The target is a fluoroacetyl-CoA-specific thioesterase-like domain-containing protein from Bacillota.

Target sequence, possibly one domain of the protein: MEDLKVGLTAAKTVTVGRDDLAVHVGSGDAEVYATPKLVNLIESVSASLVLEHLSDPELTSVGTLVNISHLAATPEGMKVTAEVEITEVDGRRIVFSVTARDEKDLICKGTHERFVVARTKFISKAKAKLN

Starting nanobody, numbered sequentially along the chain: EVQLVESGGGLVQTGDSLRLSCAASGSTSGIYQMAWFRQAPGKQRELVARVVSGHGAFYADFAKVRFTISRDTAKQTVYLQMSSLRPEDTAVYYCAVFLDTGAYWGQGTQVTVSS

Predicted complex (target, then binder):
Amino acid sequence: MEDLKVGLTAAKTVTVGRDDLAVHVGSGDAEVYATPKLVNLIESVSASLVLEHLSDPELTSVGTLVNISHLAATPEGMKVTAEVEITEVDGRRIVFSVTARDEKDLICKGTHERFVVARTKFISKAKAKLN
Amino acid sequence: EVQLVESGGGLVQTGDSLRLSCAASGSTSGIYQMAWFRQAPGKQRELVARVVSGHGAFYADFAKVRFTISRDTAKQTVYLQMSSLRPEDTAVYYCAVFLDTGAYWGQGTQVTVSS
């Protein structure tokens, strides 16, 4: 169960689609890869890395911090690869270093944090706010 | 309530293939994860593979090459395709599904691999 350790890495590649552009996401009006979609890619690859190394199906992770710079624009049709590395494991807290590149440039650098939580308990506590 | 029906186990020889099936019925909306576990005599139950909504499939190291998990979301059925079976794969295989209300487990299906 505790396979999470510093040095684990993962990567994920997407092709920028029309629905990934800032003008269509609503995060701006430019026809380039939206920062929220880059954040989604970073969270997706980080969450998958954690899931790969958790054997207990009642455990998951939730994002708690995204601290990135979106350094360059990427047009529709170009591939983006995000890479993450676990740089700290402190109890349930996991820290990732993050980079992303398109086919020409480095487009993202920063950090991301996640917490390992018990799925049922975490969801139940959140739903209790509806009372 | 979720009910699970497992099938596909049996007695086979080393090198054979088997496909396990597990059909979920009842209140199945909201299943986030479907998994196969196994328990060999005298050992603790261990994860074989799982499929997680939005993230795909994940495998224990022993299963990565020889086993494939898949999900038919319309039928709420999870499959485990096992190939190149070895005597070490002999175990009871359990299906499990996971919702925000907790986990449900099948009764298990025996897989026995002879030399």

All gains, losses and neutral effects described here, like the structures behind them, are computed rather than measured.

The first step combines Arg50→Lys in the binder's CDR2 with Asp100→Leu in CDR3, and predicted binding is reduced relative to the starting design, which serves as the reference. There, Arg50 hydrogen-bonds to the backbone of the target's Leu51 and Leu54, while Asp100 forms a salt bridge with the target's Lys127. The variant cannot be placed reliably on the target. Lysine keeps the positive charge but lacks arginine's spread of hydrogen-bond donors, and leucine cannot form a salt bridge, so either substitution could be responsible.

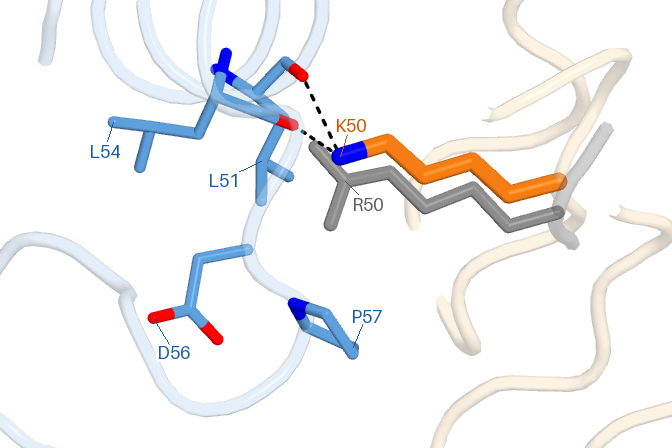
Arg50→Lys near the target's Leu51, Leu54, Asp56 and Pro57, with the old side chain in gray, the new one in orange and target residues in blue. Dashes in these pictures mark polar contacts in a single prediction; the text follows the consensus of the predictions, so the two can differ.

With Thr101→Glu in CDR3, predicted binding is essentially unchanged. Neither threonine nor glutamate makes a lasting contact with the target, so the added charge apparently has nothing to engage. The reference stays as it is.

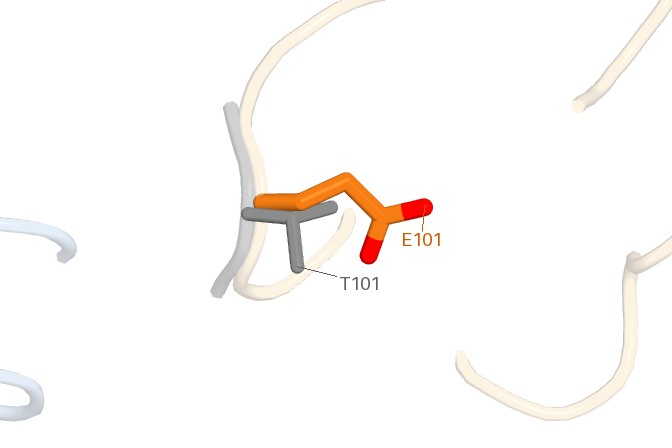
Thr101→Glu, with no target residue close enough to be drawn.

His55→Trp in CDR2 is expected neither to help nor to hurt appreciably, and it is not kept. Histidine lies against Ala47 and Leu51 of a target helix and hydrogen-bonds to Ser48. Tryptophan gives up that bond but covers all three residues and reaches Ser44. Elsewhere, the binder's Lys64 gains a salt bridge to the target's Glu52, and its Phe98 meets the target's Glu58. The added contacts may simply offset the lost bond or the cost of fitting a bulky ring.

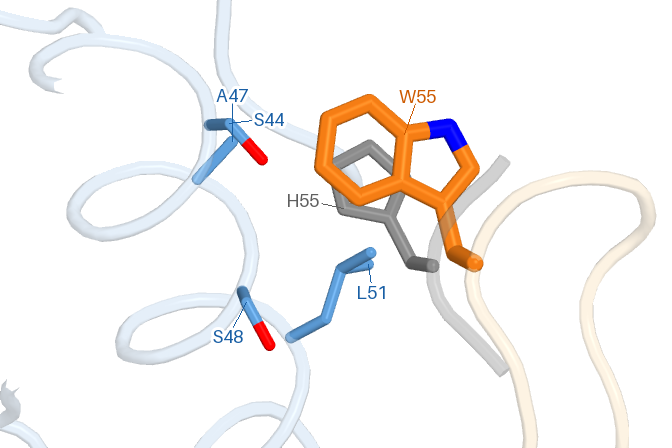
His55→Trp beside the target's Ser44, Ala47, Ser48 and Leu51.

The next variant, Arg50→Ala in CDR2, is expected to be a much weaker binder. Alanine has no side-chain donors to replace arginine's hydrogen bonds to the backbone of the target's Leu51 and Leu54, and no dependable binding arrangement emerges. This suggests that Arg50 anchors the nanobody where the target helix gives way to a loop. Carbonyl groups at the end of a helix often lack partners and suit a positively charged donor. Arginine is retained.

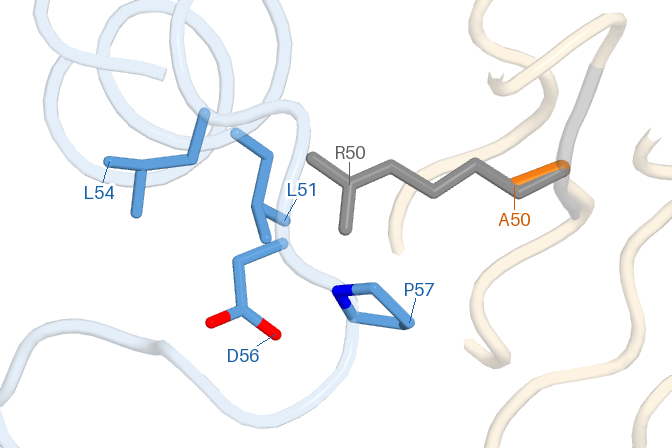
Arg50→Ala superimposed on the earlier design's pose, with the target's Leu51, Leu54, Asp56 and Pro57.

His55→Phe in CDR2 improves predicted binding. The phenyl ring rests on the target's Ala47, Ser48 and Leu51 without histidine's hydrogen bond, and the binder's Phe98 again picks up the target's Glu58. The bond to Ser48 thus seems dispensable. A nonpolar ring plausibly suits the alanine and leucine better than histidine does, while fitting more easily than tryptophan. This design becomes the reference.

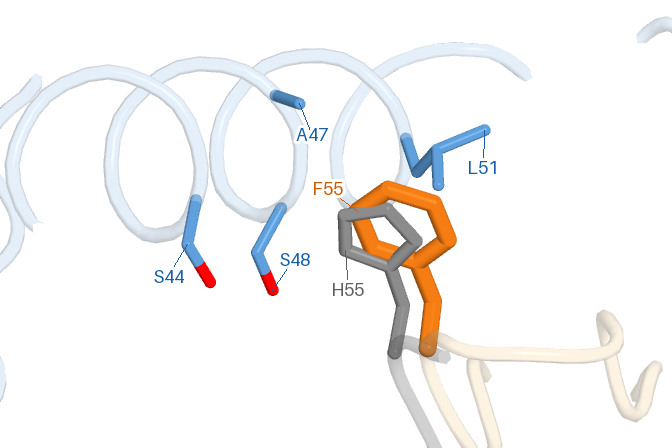
His55→Phe with the target's Ser44, Ala47, Ser48 and Leu51.

Ala35→Val in CDR1 and Phe98→Tyr in CDR3 are together expected to help. Alanine has no persistent contact, whereas the larger valine reaches the target's Pro57, a loop residue also touched by the binder's Gln33 and Phe37. Tyrosine keeps phenylalanine's contacts with the target's Pro57 and Glu58 and adds a hydroxyl group. A snugger enclosure of the proline is a reasonable explanation, although the credit cannot be divided between the two substitutions. Both enter the reference.

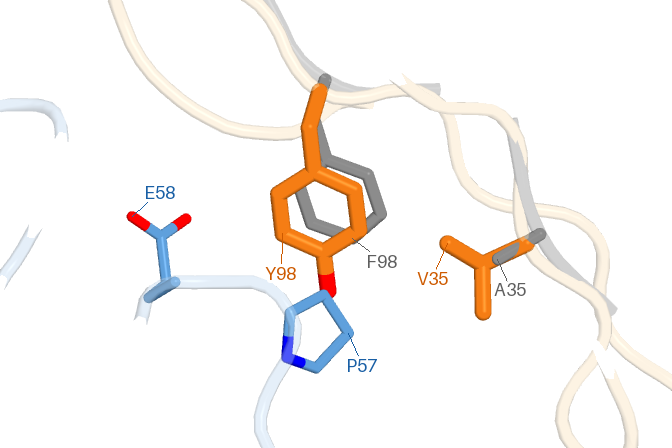
Phe98→Tyr and Ala35→Val around the target's Pro57 and Glu58.

Pairing Phe55→Leu with Phe58→Met, both in CDR2, sharply reduces predicted binding. In the reference the two rings cover neighboring parts of the target helix, Phe55 over Ala47, Ser48 and Leu51, and Phe58 over Ser48, Leu51 and Glu52. The variant has no well-defined position on the target. Both replacements are hydrophobic, which suggests that ring size or shape matters at one or both sites. Neither is adopted.

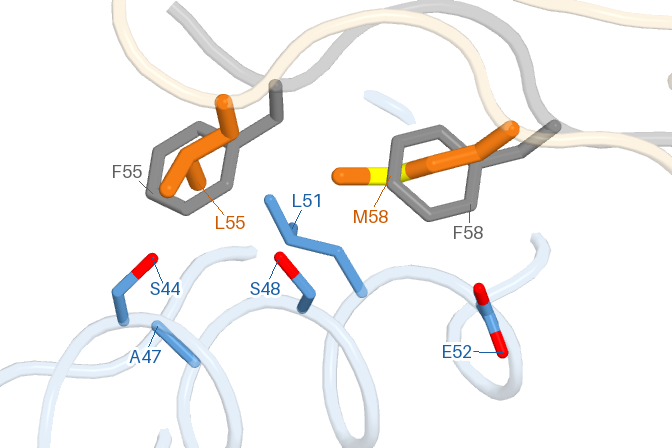
Phe55→Leu and Phe58→Met along the target's Ser44, Ala47, Ser48, Leu51 and Glu52.

Tyr32→Phe in CDR1, made alongside Phe58→Gln in CDR2, is expected to hurt badly. Tyr32 leans on the target's Arg119 and Phe58 on Ser48, Leu51 and Glu52, but the variant's contacts are too uncertain to describe. Position 32 loses only a hydroxyl, while position 58 trades an aromatic face for a polar amide. The latter is the likelier cause, though this step does not separate them. The reference stands.

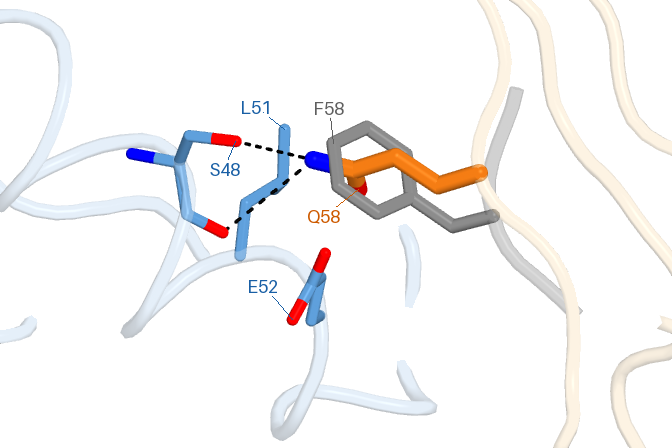
Phe58→Gln next to the target's Ser48, Leu51 and Glu52.

After Tyr98→Arg in CDR3, the nanobody is expected to be a far weaker binder. Arginine still touches the target's Pro57 and Glu58 and even adds a salt bridge to Glu58, so the contacts alone do not explain the result. Aromatic rings stack well against proline, and a flexible, charged chain may be a poor substitute, especially if it must shed water to fit. Tyrosine stays.

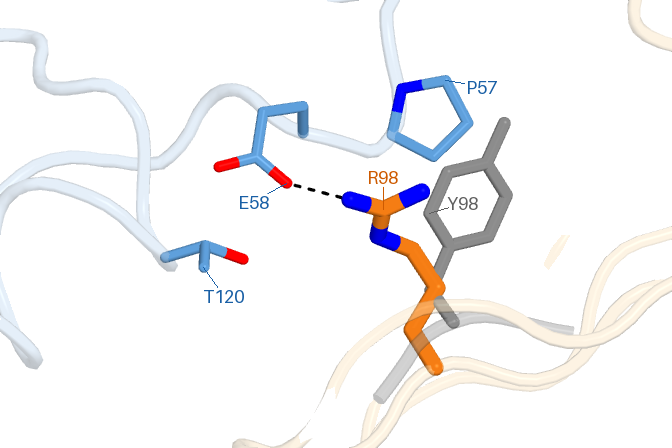
Tyr98→Arg with the target's Pro57, Glu58 and Thr120.

Predicted binding is greatly reduced by Val35→Asp in CDR1. Valine offers a nonpolar surface to the target's Pro57, and with aspartate the complex no longer takes a credible form. The probable difficulty is burying a carboxylate against a proline ring that cannot donate a hydrogen bond, close to the target's acidic Asp56 and Glu58. The reference keeps valine.

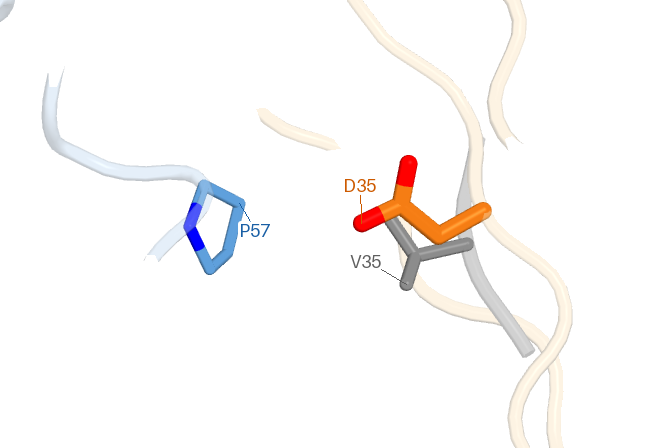
Val35→Asp and the target's Pro57.

A variant carrying Ala57→Pro in the binder's CDR2 and Tyr98→Phe in CDR3 is expected to be a weaker binder. The binder's position 57 makes no regular contact in either form, and phenylalanine touches the target's Pro57 and Glu58 just as tyrosine does. The contacts therefore offer no explanation. The tyrosine hydroxyl may contribute, or the new proline may constrain the backbone between the binder's Phe55 and Phe58. Both substitutions are set aside.

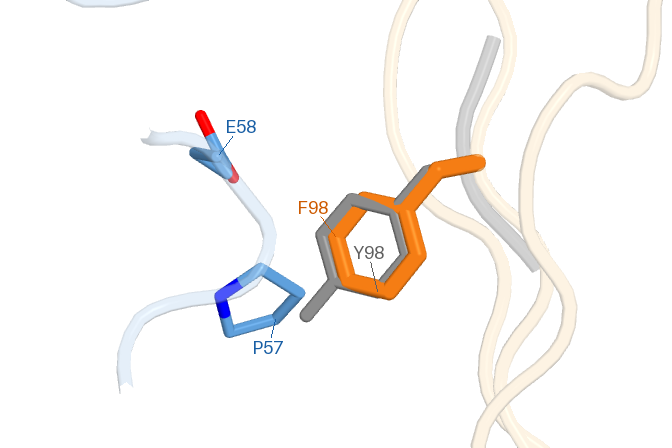
Tyr98→Phe beside the target's Pro57 and Glu58.

Arg50→Gln in CDR2 is expected to hurt severely. Arginine's hydrogen bonds to the backbone of the target's Leu51 and Leu54 give way to an unresolved interface. Glutamine can donate hydrogen bonds, but it is shorter and uncharged. Together with the alanine result, and consistent with the lysine-containing pair, this points to a need for the reach and charged, planar tip of arginine, which remains in place.

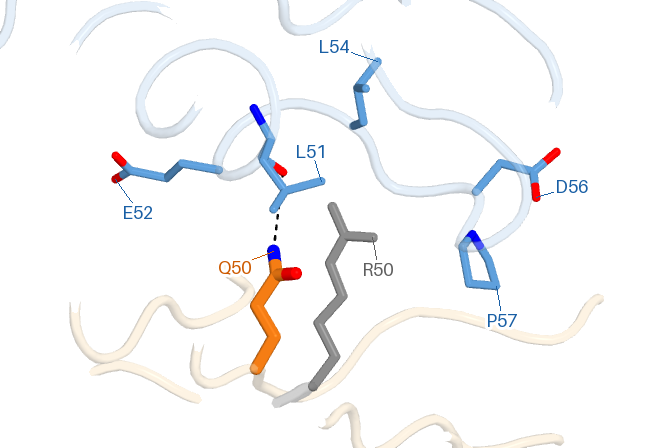
Arg50→Gln among the target's Leu51, Glu52, Leu54, Asp56 and Pro57.

When Gln33→Leu in CDR1 accompanies Tyr98→Met in CDR3, predicted binding is much reduced. Gln33 both touches the target's Pro57 and hydrogen-bonds to its backbone, while Tyr98 lies against Pro57 and Glu58. No trustworthy pose is found for the variant. Leucine cannot make the hydrogen bond and methionine has no ring, so two features of the proline's surroundings disappear at once, and their separate costs are unknown. The pair is dropped.

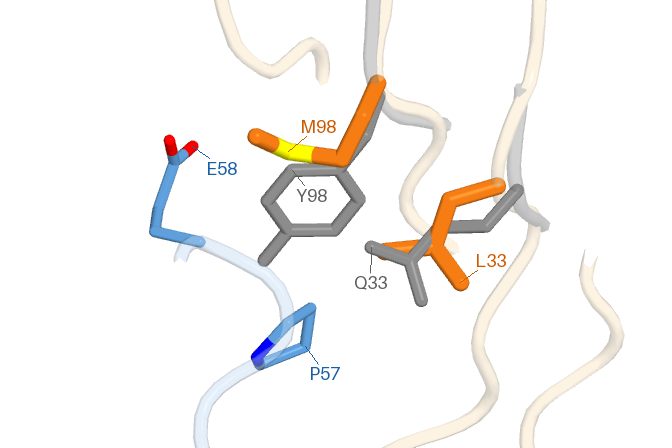
Tyr98→Met and Gln33→Leu superimposed on the earlier design's pose, with the target's Pro57 and Glu58.

Phe58→Leu in CDR2 yields what is expected to be a much weaker binder. Leucine keeps the contacts with the target's Leu51 and Glu52 but loses Ser48. The binder's framework residue Leu47 also shifts from the target's Ser55 to Pro57, hinting at a wider rearrangement. Since the variants with methionine or glutamine here also fare poorly, the broad ring seems necessary to span this stretch of helix. Phe58 is retained.

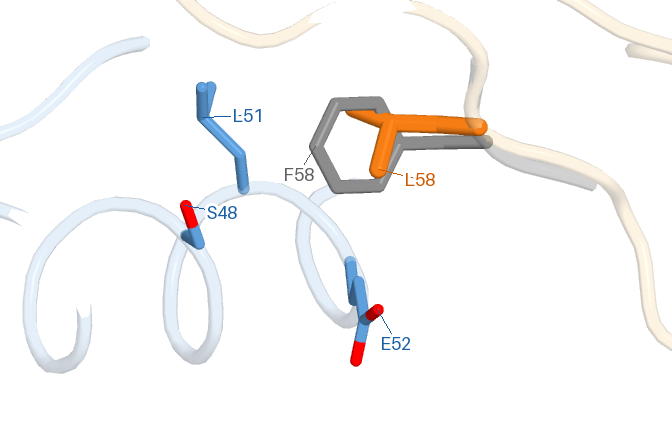
Phe58→Leu with the target's Ser48, Leu51 and Glu52.

On its own, Phe55→Leu in CDR2 lowers predicted binding by a wide margin. Leucine reaches only the target's Leu51, leaving Ala47 and Ser48 uncovered, and the binder's Leu47 loses touch with the target's Ser55. Histidine, tryptophan and phenylalanine all engage Ala47 and Ser48, so a flat ring appears to matter more here than hydrophobicity alone. The reference is unaltered.

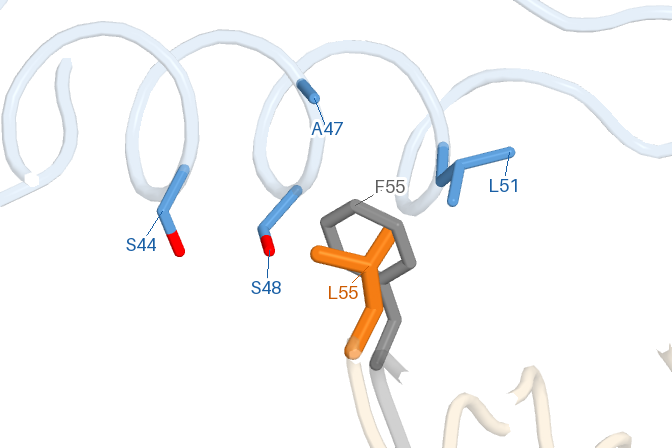
Phe55→Leu near the target's Ser44, Ala47, Ser48 and Leu51.

With Tyr32→Arg in CDR1, the nanobody is expected to be a stronger binder. Tyrosine rests against the target's Arg119, whereas arginine settles on no target residue, so direct contacts do not account for the gain. Longer-range attraction to the acidic loop containing the target's Glu58 is one untested possibility. The substitution is carried into the reference.

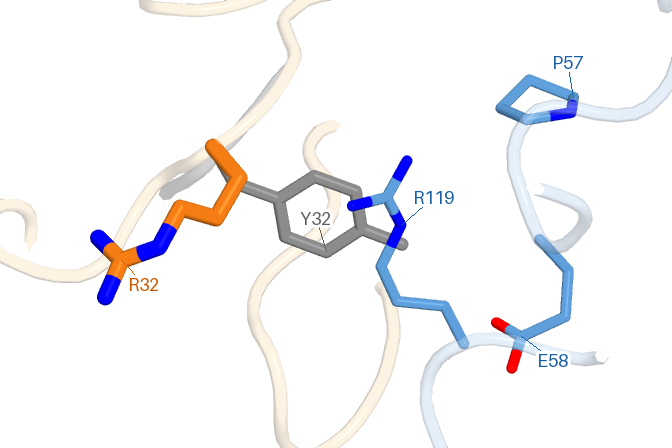
Tyr32→Arg with the target's Pro57, Glu58 and Arg119.

Asp100→Glu in CDR3 reduces predicted binding. In the current reference, Asp100 sits against the target's Ile123 and no longer shows its original salt bridge to Lys127. The longer glutamate keeps the Ile123 contact and restores the bridge, so the loss is not evident from the contacts. An exposed ion pair may be worth too little to pay for ordering a more flexible side chain. Aspartate is kept.

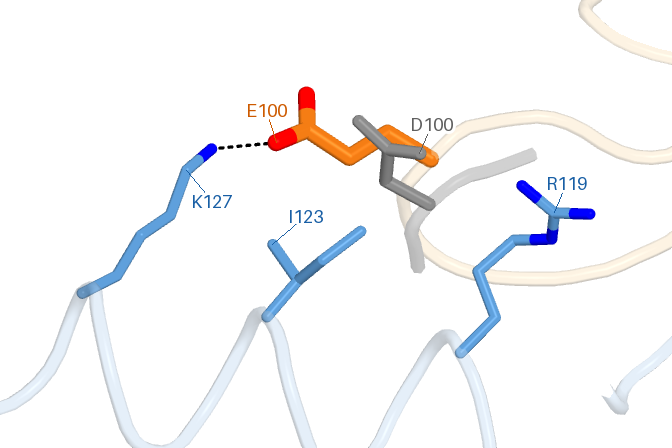
Asp100→Glu beside the target's Arg119, Ile123 and Lys127.

The best design overall carries Tyr32→Arg, Ala35→Val, His55→Phe and Phe98→Tyr. It is expected to be a much stronger binder than the starting nanobody, and its interface is modelled with confidence.

Final sequence: EVQLVESGGGLVQTGDSLRLSCAASGSTSGIRQMVWFRQAPGKQRELVARVVSGFGAFYADFAKVRFTISRDTAKQTVYLQMSSLRPEDTAVYYCAVYLDTGAYWGQGTQVTVSS

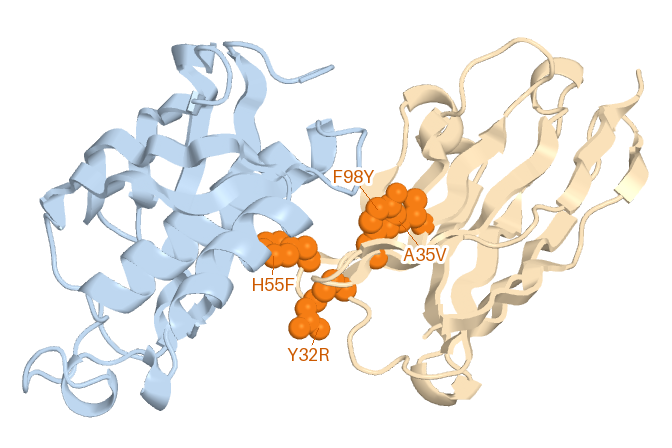
The whole final complex, with the target in pale blue, the binder in pale orange and the side chains that differ from the start as orange spheres.

Against this target, the predictions favor a binder that covers the helix from Ala47 to Glu52 and encloses Pro57 in the following loop. The helix is best served by aromatic rings at binder positions 55 and 58, with phenylalanine the best residue tried at each. Binder position 50 calls for arginine, which hydrogen-bonds to the target backbone where helix becomes loop. Around the target's proline, the favored arrangement is a small nonpolar valine at binder position 35 and an aromatic tyrosine at 98, together with Phe37 and the hydrogen-bonding Gln33, although not all of these are tested individually. At the binder's periphery, arginine is preferred to tyrosine at 32 for reasons that remain unclear, and aspartate to glutamate at 100.

The predictions argue against shortening the binder's Arg50, replacing either CDR2 phenylalanine with a nonaromatic chain, and placing aspartate at 35 or arginine at 98 beside the target's proline. An extra salt bridge is not by itself a sign of improvement, since none of the variants that gain one is expected to be a stronger binder.